Fitting a nanobody to a helical face of coatomer subunit zeta

A surface that mixes greasy and charged side chains is awkward to bind: the binder has to cover the hydrocarbon without burying a charge that has no partner. This site, on coatomer subunit zeta from Tubulinosematidae, posed that problem with a largely helical face where leucines and tyrosines lay among lysines. All structures and outcomes here were computed, so read every effect on binding as a prediction.

Target sequence: MLLIYKSKKQIYCSDKEYIPDDSLFTCINGIVEMSNYFYNDSVFYIENDVGSVNVYHSLTNALLIYISSDRKIINMKHFYKMYSLAVLYGDISVIDQLLKKTDKN

Starting nanobody: QVQLVESGGGLVQAGGTLKLSCAASGSISDMDYIAWYRQAPGKQRELVASILMNVYIRYADSVKGRFTISKDNAENTLYLRMNSLKPEDTAVYYCKAVREEYYRLVEYWGQGTQVTVSS

Predicted starting complex, target first:
């Protein structure tokens, strides 16, 4: 599941049945602030017995979160490219189509 | 580096048609995003039409149904066909292309071509 936050607001979720959870954002954002470096993009990986969370925080204050049952580090720059193109396009929902294109690969 | 050069602008009466061209000095087939923007005097530059990932086309509401964006990868040229032109379409029209280079999106802009629509 891919989540995207901008200005503390959830602007995208790939799972349309997902109910927004402010505690998830607060926890992940706290980790980003503890790493304390707003000079570079930040990448984090967290895992437990049931899955993993991959995080990308951009200098433009976009927070991308990928939640999976797989315990696997993934290339979050791919999702950041999709986000960046969706912003240029002017409709964040286009990410749905970009994700389908990658899956059919 | 890629250079973009617009052409095909000019003076036309209201209701007329123009076709703008944007010639690229390199391949446009690997561009992630290609677009036409316009800027009227005293206004901010605005999107007119775009092609995302060679598939997803978007138009500004003010031009929808009148303008058509297209490209020719063999000629490395982006086009804008403008029908039913109105005085409010008067602006400098700019070509934009964006691709990933060295893990960053790089934007290229043309110098612009003037379109003037008389009533």
């Amino acid at each position: 599941m891919l989540l995207i936050y901008k200005s503390k607001k959830q602007i995208y979720c790939s799972d349309k049945e997902y109910i927004p959870d402010d505690s998830l954002f607060t926890c992940i954002n706290g980790i980003v602030e503890m790493s304390n470096y707003f000079y570079n993009d930040s990448v984090f990986y967290i895992e437990n017995d049931v899955g993993s969370v991959n995080v990308y925080h951009s200098l433009t204050n976009a927070l991308l979160i990928y939640i999976s049952s797989d315990r696997k580090i993934i290339n979050m720059k791919h999702f950041y490219k999709m986000y960046s193109l969706a912003v240029l396009y002017g409709d964040i929902s286009v990410i749905d189509q970009l994700l389908k294109k990658t899956d059919k690969n | 580096q890629v250079q973009l050069v617009e052409s095909g602008g000019g003076l036309v009466q209201a209701g007329g048609t123009l076709k703008l061209s944007c010639a690229a000095s390199g391949s446009i087939s690997d561009m992630d995003y290609i677009a036409w923007y316009r800027q009227a005097p005293g206004k901010q530059r605005e999107l007119v039409a775009s092609i995302l990932m060679n598939v997803y086309i978007r138009y500004a509401d003010s031009v929808k149904g009148r303008f058509t964006i297209s490209k020719d990868n063999a000629e490395n040229t982006l086009y804008l066909r403008m029908n039913s032109l109105k005085p409010e379409d008067t602006a400098v029209y700019y070509c934009k292309a964006v691709r990933e280079e060295y893990y960053r999106l790089v934007e290229y802009w043309g110098q612009g071509t003037q379109v003037t629509v008389s009533s």

Numbering runs sequentially along each chain and follows no antibody scheme. Every swap was in the nanobody.

At the start, the binder's CDR2 residues Leu52, Tyr56 and Arg58 gathered around target Tyr89. Its Asp32 (CDR1) and Glu100 (CDR3) formed salt bridges with target Lys81, while its Tyr33, Val98 and Leu105 covered the target's Leu85 and Leu88 between them. This design was the first running best.

Step 1. The swaps were aspartate 32 to glutamate, tyrosine 33 to serine, leucine 52 to aspartate and methionine 53 to phenylalanine. The modelled interface deteriorated sharply, leaving no reliable pose. Serine lacked the ring that had covered target Leu88, and aspartate put a charge where leucine had met target Leu85, Tyr89 and Val94. Either could have been costly, but the four swaps could not be judged separately.

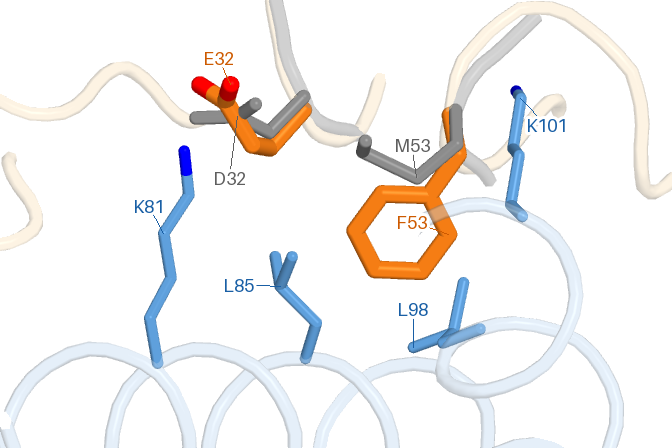
Methionine 53 to phenylalanine and aspartate 32 to glutamate, overlaid on the earlier pose near target Lys81, Leu85 and Leu98, with old side chains gray, new ones orange and target residues blue. Here and below, any dashes link polar atoms that lie close in one sampled model; the text counts only contacts that most of the models share.

Step 2. Changing tyrosine 56 to leucine in CDR2 left the modelled interface about level, so the starting design stayed. Leucine still lay against target Val94 and Gln97 but no longer reached Tyr89. Binder Arg58 lost its hydrogen bond to target Gly90, while neighbouring CDR2 residues picked up target Leu98 and Lys101. Gains and losses apparently cancelled.

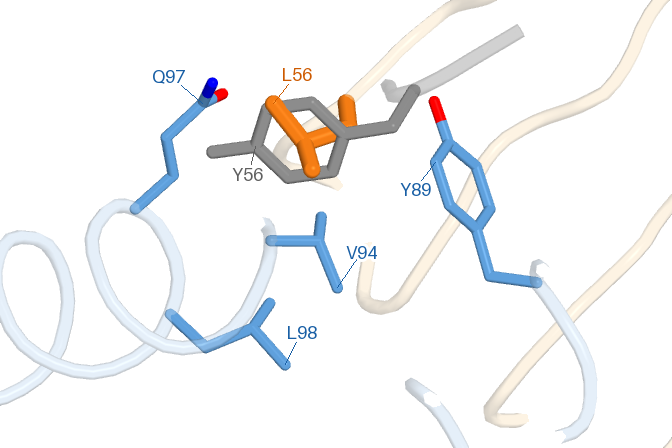
Tyrosine 56 to leucine, with target Tyr89, Val94, Gln97 and Leu98.

Step 3. With tyrosine 103 changed to tryptophan in CDR3, the modelled interface held steady, and the swap was not kept. The tyrosine had made no lasting contact, and the tryptophan only grazed target Asn75. In this pose the larger ring seemed to have little to cover.

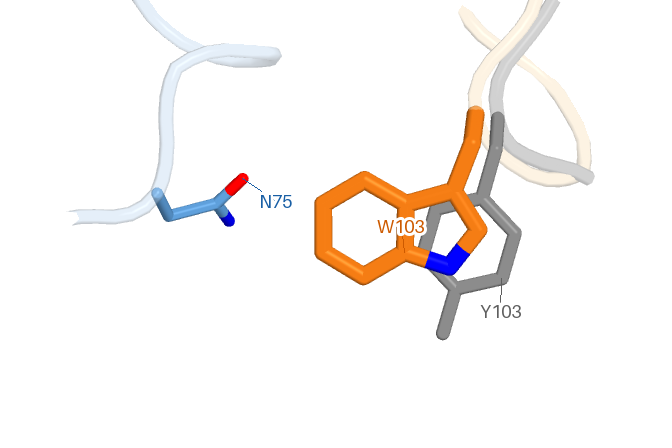
Tyrosine 103 to tryptophan, beside target Asn75.

Step 4. Leucine 52 to alanine and arginine 58 to lysine, both in CDR2, improved the modelled interface and gave a new running best. Each touched less than before: alanine gave up target Leu85 and Val94, lysine lost arginine's backbone hydrogen bonds, and both kept only target Tyr89. However, binder Tyr33 gained target Leu85 and Tyr89. In CDR3, Glu100 now paired with target Lys77 instead of Lys81, and Tyr103 lay against the target's Tyr56, Lys77 and Tyr80. Trimming CDR2 may have let the other loops settle differently, though neither swap could be credited alone.

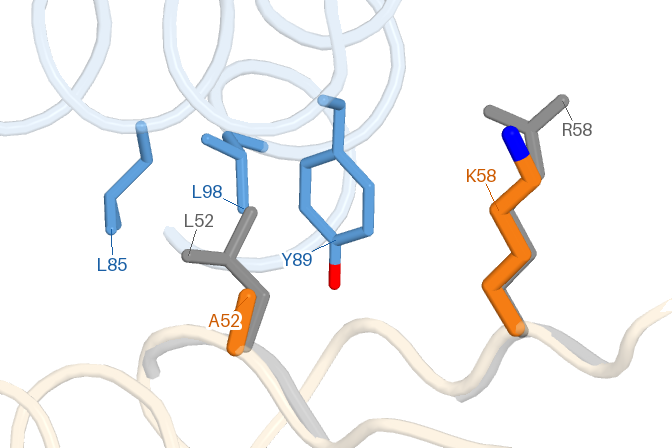
Leucine 52 to alanine and arginine 58 to lysine, with the old binder overlaid on the new pose near target Leu85, Tyr89 and Leu98.

Step 5. Next came aspartate 32 to tyrosine, tyrosine 56 to phenylalanine, tyrosine 103 to histidine and leucine 105 to phenylalanine. The modelled interface deteriorated so far that no dependable pose emerged. Tyrosine at 32 could not form the salt bridge to target Lys81, and histidine offered target Tyr80 a smaller, more polar ring. Crowding at 105, beside target Ser84, was another possible cause.

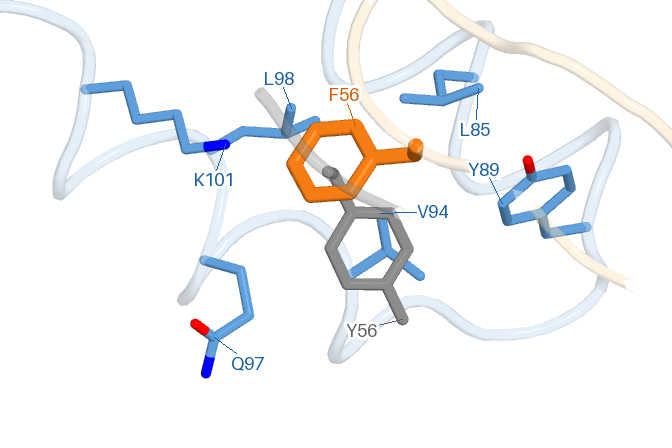
Tyrosine 56 to phenylalanine, with target Tyr89, Val94, Gln97 and Leu98.

Step 6. Tyrosine 56 to valine, glutamate 100 to asparagine, tyrosine 103 to aspartate and leucine 105 to phenylalanine went in together. A steep deterioration of the modelled interface followed, with no trustworthy placement of the binder. The set removed the charge that paired with target Lys77, along with the rings that had rested on target Val94 and Tyr80. Those combined losses were a plausible explanation.

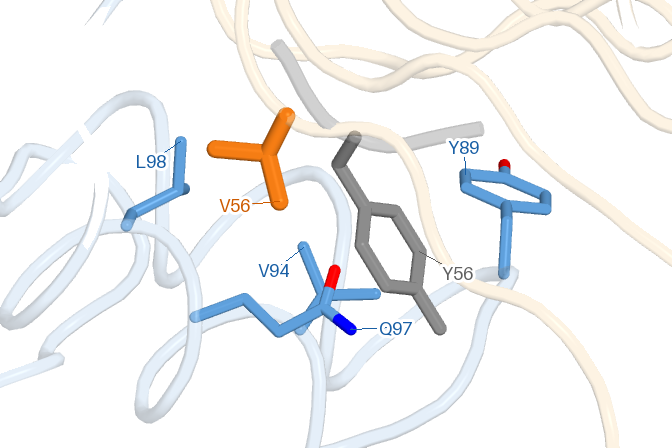
Tyrosine 56 to valine, with target Tyr89, Val94, Gln97 and Leu98.

Step 7. After aspartate 32 to threonine, alanine 52 to proline, tyrosine 56 to lysine and lysine 58 to glycine, the modelled interface deteriorated. The pose shifted. Threonine met target Leu85 and hydrogen-bonded to Tyr89 in place of the salt bridge to Lys81, and proline stayed against Tyr89. Positions 56 and 58 lost steady contact altogether. The new hydrogen bonds apparently did not repay the lost packing, which had extended to target Val94 and Leu98.

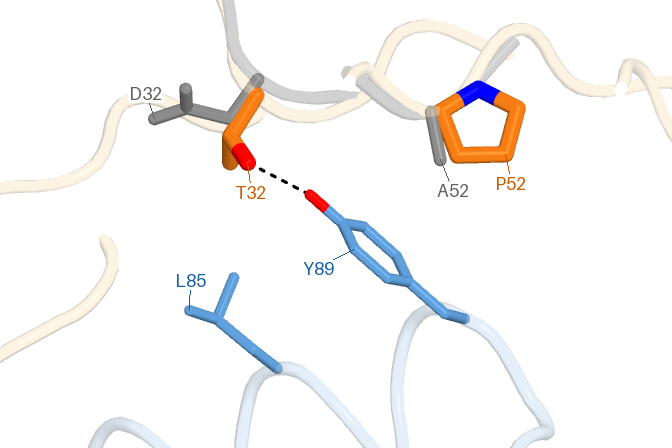
Aspartate 32 to threonine and alanine 52 to proline, with the old binder overlaid on the new pose near target Leu85 and Tyr89.

Step 8. Tyrosine 103 to tryptophan was tried again, now on the step 4 design. The modelled interface improved, and this became the running best. Tryptophan kept the tyrosine's contacts with target Tyr56, Lys77 and Tyr80, added Met76, and made a backbone hydrogen bond with Tyr80. Binder Glu100 also gained target Tyr80. The contrast with step 3 suggested that the broader ring paid off only once the loop lay against this patch.

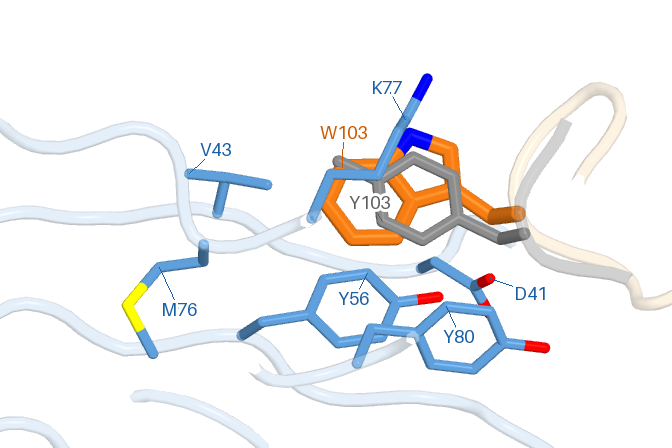
Tyrosine 103 to tryptophan, among target Tyr56, Met76, Lys77 and Tyr80.

Step 9. The swaps were methionine 53 to glutamine, tyrosine 56 to phenylalanine, tryptophan 103 to phenylalanine and leucine 105 to valine. The modelled interface deteriorated severely and no pose was convincing. Methionine had lain against target Lys81, Met82, Leu85 and Leu98, a mostly oily setting for a glutamine amide. Both CDR3 side chains also shrank, so several modest losses may have added up.

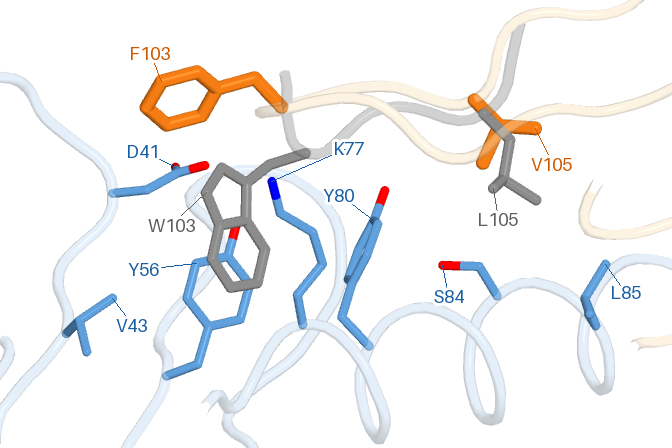
Tryptophan 103 to phenylalanine and leucine 105 to valine, overlaid on the earlier pose near target Tyr56, Tyr80, Ser84 and Leu85.

Step 10. Tyrosine 56 to leucine with valine 98 to alanine made no real difference to the modelled interface, and neither was kept. Leucine traded target Tyr89 and Val94 for Leu98 and Lys101 while holding Gln97, and binder Lys58 gained a hydrogen bond to that glutamine. Valine had only brushed target Leu88, so alanine had little to lose. As in step 2, position 56 seemed not to need a ring.

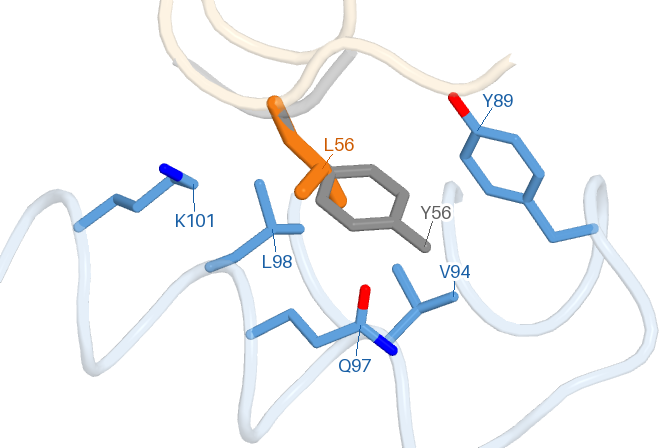
Tyrosine 56 to leucine, with target Tyr89, Val94, Gln97, Leu98 and Lys101.

Step 11. When tryptophan 103 went to glycine, the modelled interface deteriorated. The packing against target Tyr56, Met76, Lys77 and Tyr80 dwindled to a faint touch on Tyr80. Binder Glu100 also lost its salt bridge to target Lys77, and binder Tyr33 left target Leu85. This single swap suggested that the tryptophan both covered its own patch and steadied contacts elsewhere.

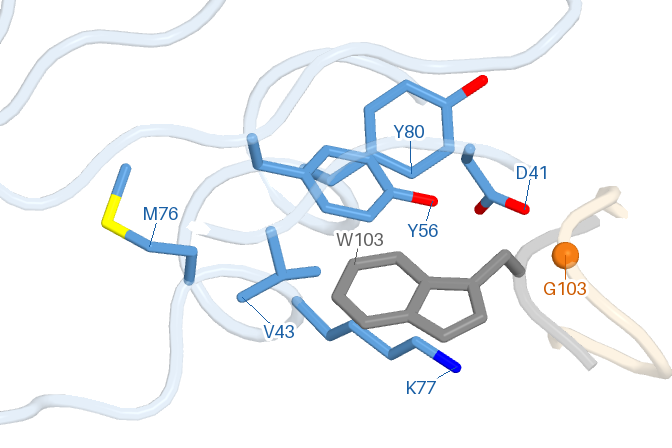
Tryptophan 103 to glycine, with target Tyr56, Met76, Lys77 and Tyr80.

Step 12. Tyrosine 33 to tryptophan, alanine 52 to leucine, arginine 104 to lysine and glutamate 107 to methionine were combined. The modelled interface deteriorated drastically, without a credible pose. Positions 33 and 52 had both touched target Tyr89, so enlarging them together may have crowded it, even though leucine had fitted in the starting design. Lysine might also have weakened the salt bridge from Arg104 to target Asp41.

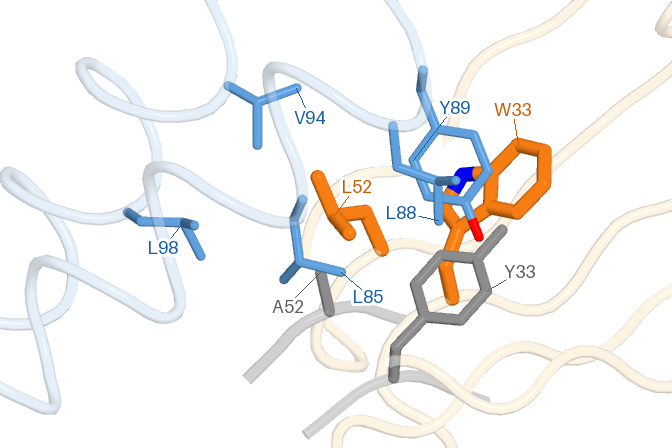
Tyrosine 33 to tryptophan and alanine 52 to leucine, near target Leu85, Leu88 and Tyr89.

Step 13. This step made aspartate 32 to glutamate, serine 50 to tyrosine, tryptophan 103 to tyrosine and arginine 104 to lysine. The result was a large deterioration of the modelled interface, and the binder could not be placed reliably. Serine in CDR2 had hydrogen-bonded to target Tyr89, where a ring may not have fitted. The swaps at 32 and 104 kept their charges but altered the geometry offered to target Lys81 and Asp41, and position 103 lost ring area.

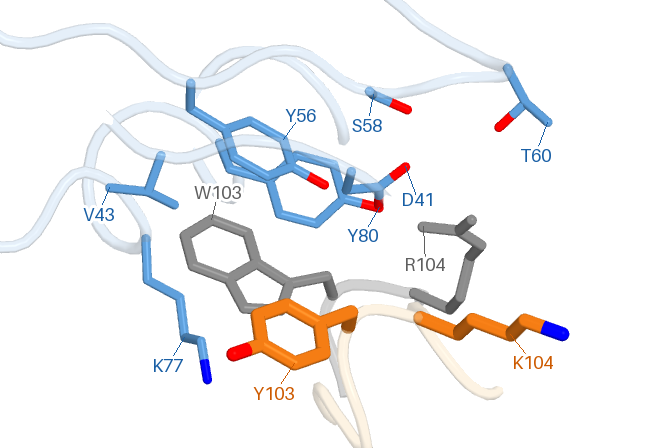
Tryptophan 103 to tyrosine and arginine 104 to lysine, overlaid on the earlier pose near target Asp41, Tyr56, Lys77 and Tyr80.

Step 14. With serine 50 to asparagine, alanine 52 to methionine, valine 98 to alanine and tyrosine 102 to arginine, the modelled interface improved, and all four entered the running best. Methionine left target Tyr89 for Leu85 and Val94, hydrophobic partners suited to its flexible chain. Binder Leu105 gained target Leu85 and Leu88, and binder Tyr56 gained target Lys101. The other new residues touched little or nothing, and the hydrogen bond from position 50 disappeared. Contact thus moved from target Tyr89 toward the leucines, a likely source of the gain, though no swap was isolated.

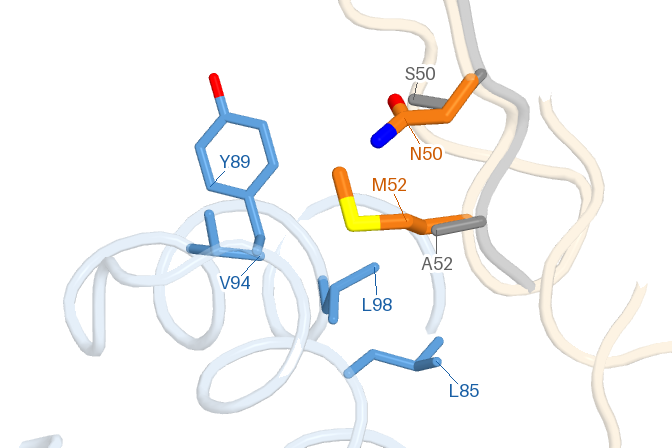
Alanine 52 to methionine and serine 50 to asparagine, with target Leu85, Tyr89, Val94 and Leu98.

Step 15. Methionine 53 to leucine, valine 55 to threonine, arginine 102 to tyrosine and tryptophan 103 to glycine made the modelled interface deteriorate greatly. Leucine fell short of target Leu98, and threonine largely gave up valine's hold on target Lys101 and Thr102. Glycine kept the backbone hydrogen bond to target Tyr80 but none of the ring's packing, and binder Arg104 lost its salt bridge to target Asp41. Given step 11, the missing tryptophan probably explained part of the decline.

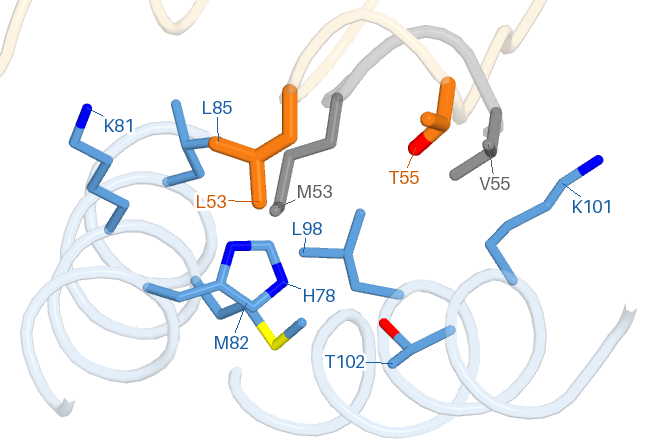
Methionine 53 to leucine and valine 55 to threonine, with target Lys81, Met82, Leu85, Leu98, Lys101 and Thr102.

Step 16. The swaps were valine 55 to proline and leucine 105 to tyrosine. Here the modelled interface deteriorated heavily, with no reliable pose left. Proline could have distorted CDR2 beside target Lys101 and Thr102. Tyrosine may have been too bulky for the spot that leucine filled against target Ser84, Leu85 and Leu88.

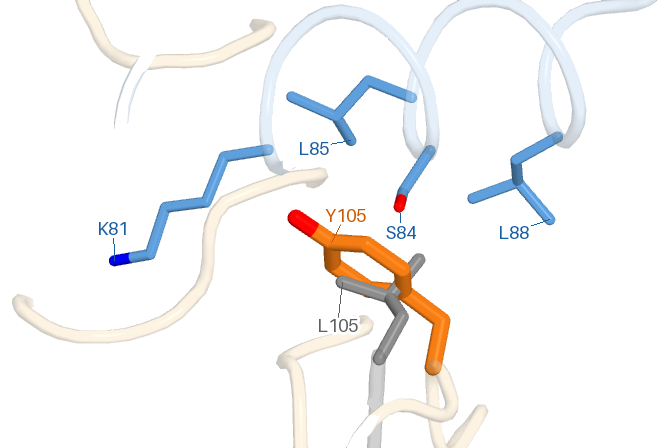
Leucine 105 to tyrosine, with target Lys81, Ser84, Leu85 and Leu88.

The step 14 design was the best overall, with a confidently modelled interface that was greatly improved over the start. It carried Asn50, Met52, Lys58, Ala98, Arg102 and Trp103.

Final nanobody: QVQLVESGGGLVQAGGTLKLSCAASGSISDMDYIAWYRQAPGKQRELVANIMMNVYIKYADSVKGRFTISKDNAENTLYLRMNSLKPEDTAVYYCKAAREERWRLVEYWGQGTQVTVSS

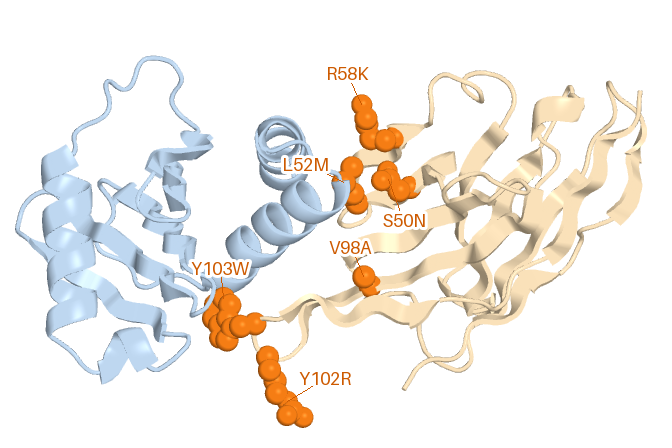
The final complex, with the target pale blue, the binder pale orange and the side chains that differ from the start as orange spheres.

For this target, the predictions favored a large aromatic at binder position 103, with CDR3 placed so that the ring lay on the target's Val43, Tyr56, Met76, Lys77 and Tyr80. That preference had the clearest support from single swaps. They also favored hydrophobic cover of target Leu85, Leu88, Val94 and Leu98, supplied by binder Tyr33, Met52, Met53, Tyr56 and Leu105, with Val55 reaching target Lys101. Leucine served about as well as tyrosine at 56, and position 98 could be small. Around this core, the best model paired binder Asp32 with target Lys81, Glu100 with target Lys77, and Arg104 with target Asp41.

The predictions argued against stripping the side chain from 103. More tentatively, since these swaps came only in groups, they disfavored charged or polar residues in the hydrophobic part of CDR2, bulkier rings at 33, 50 or 105, and changes to the residues that formed the salt bridges.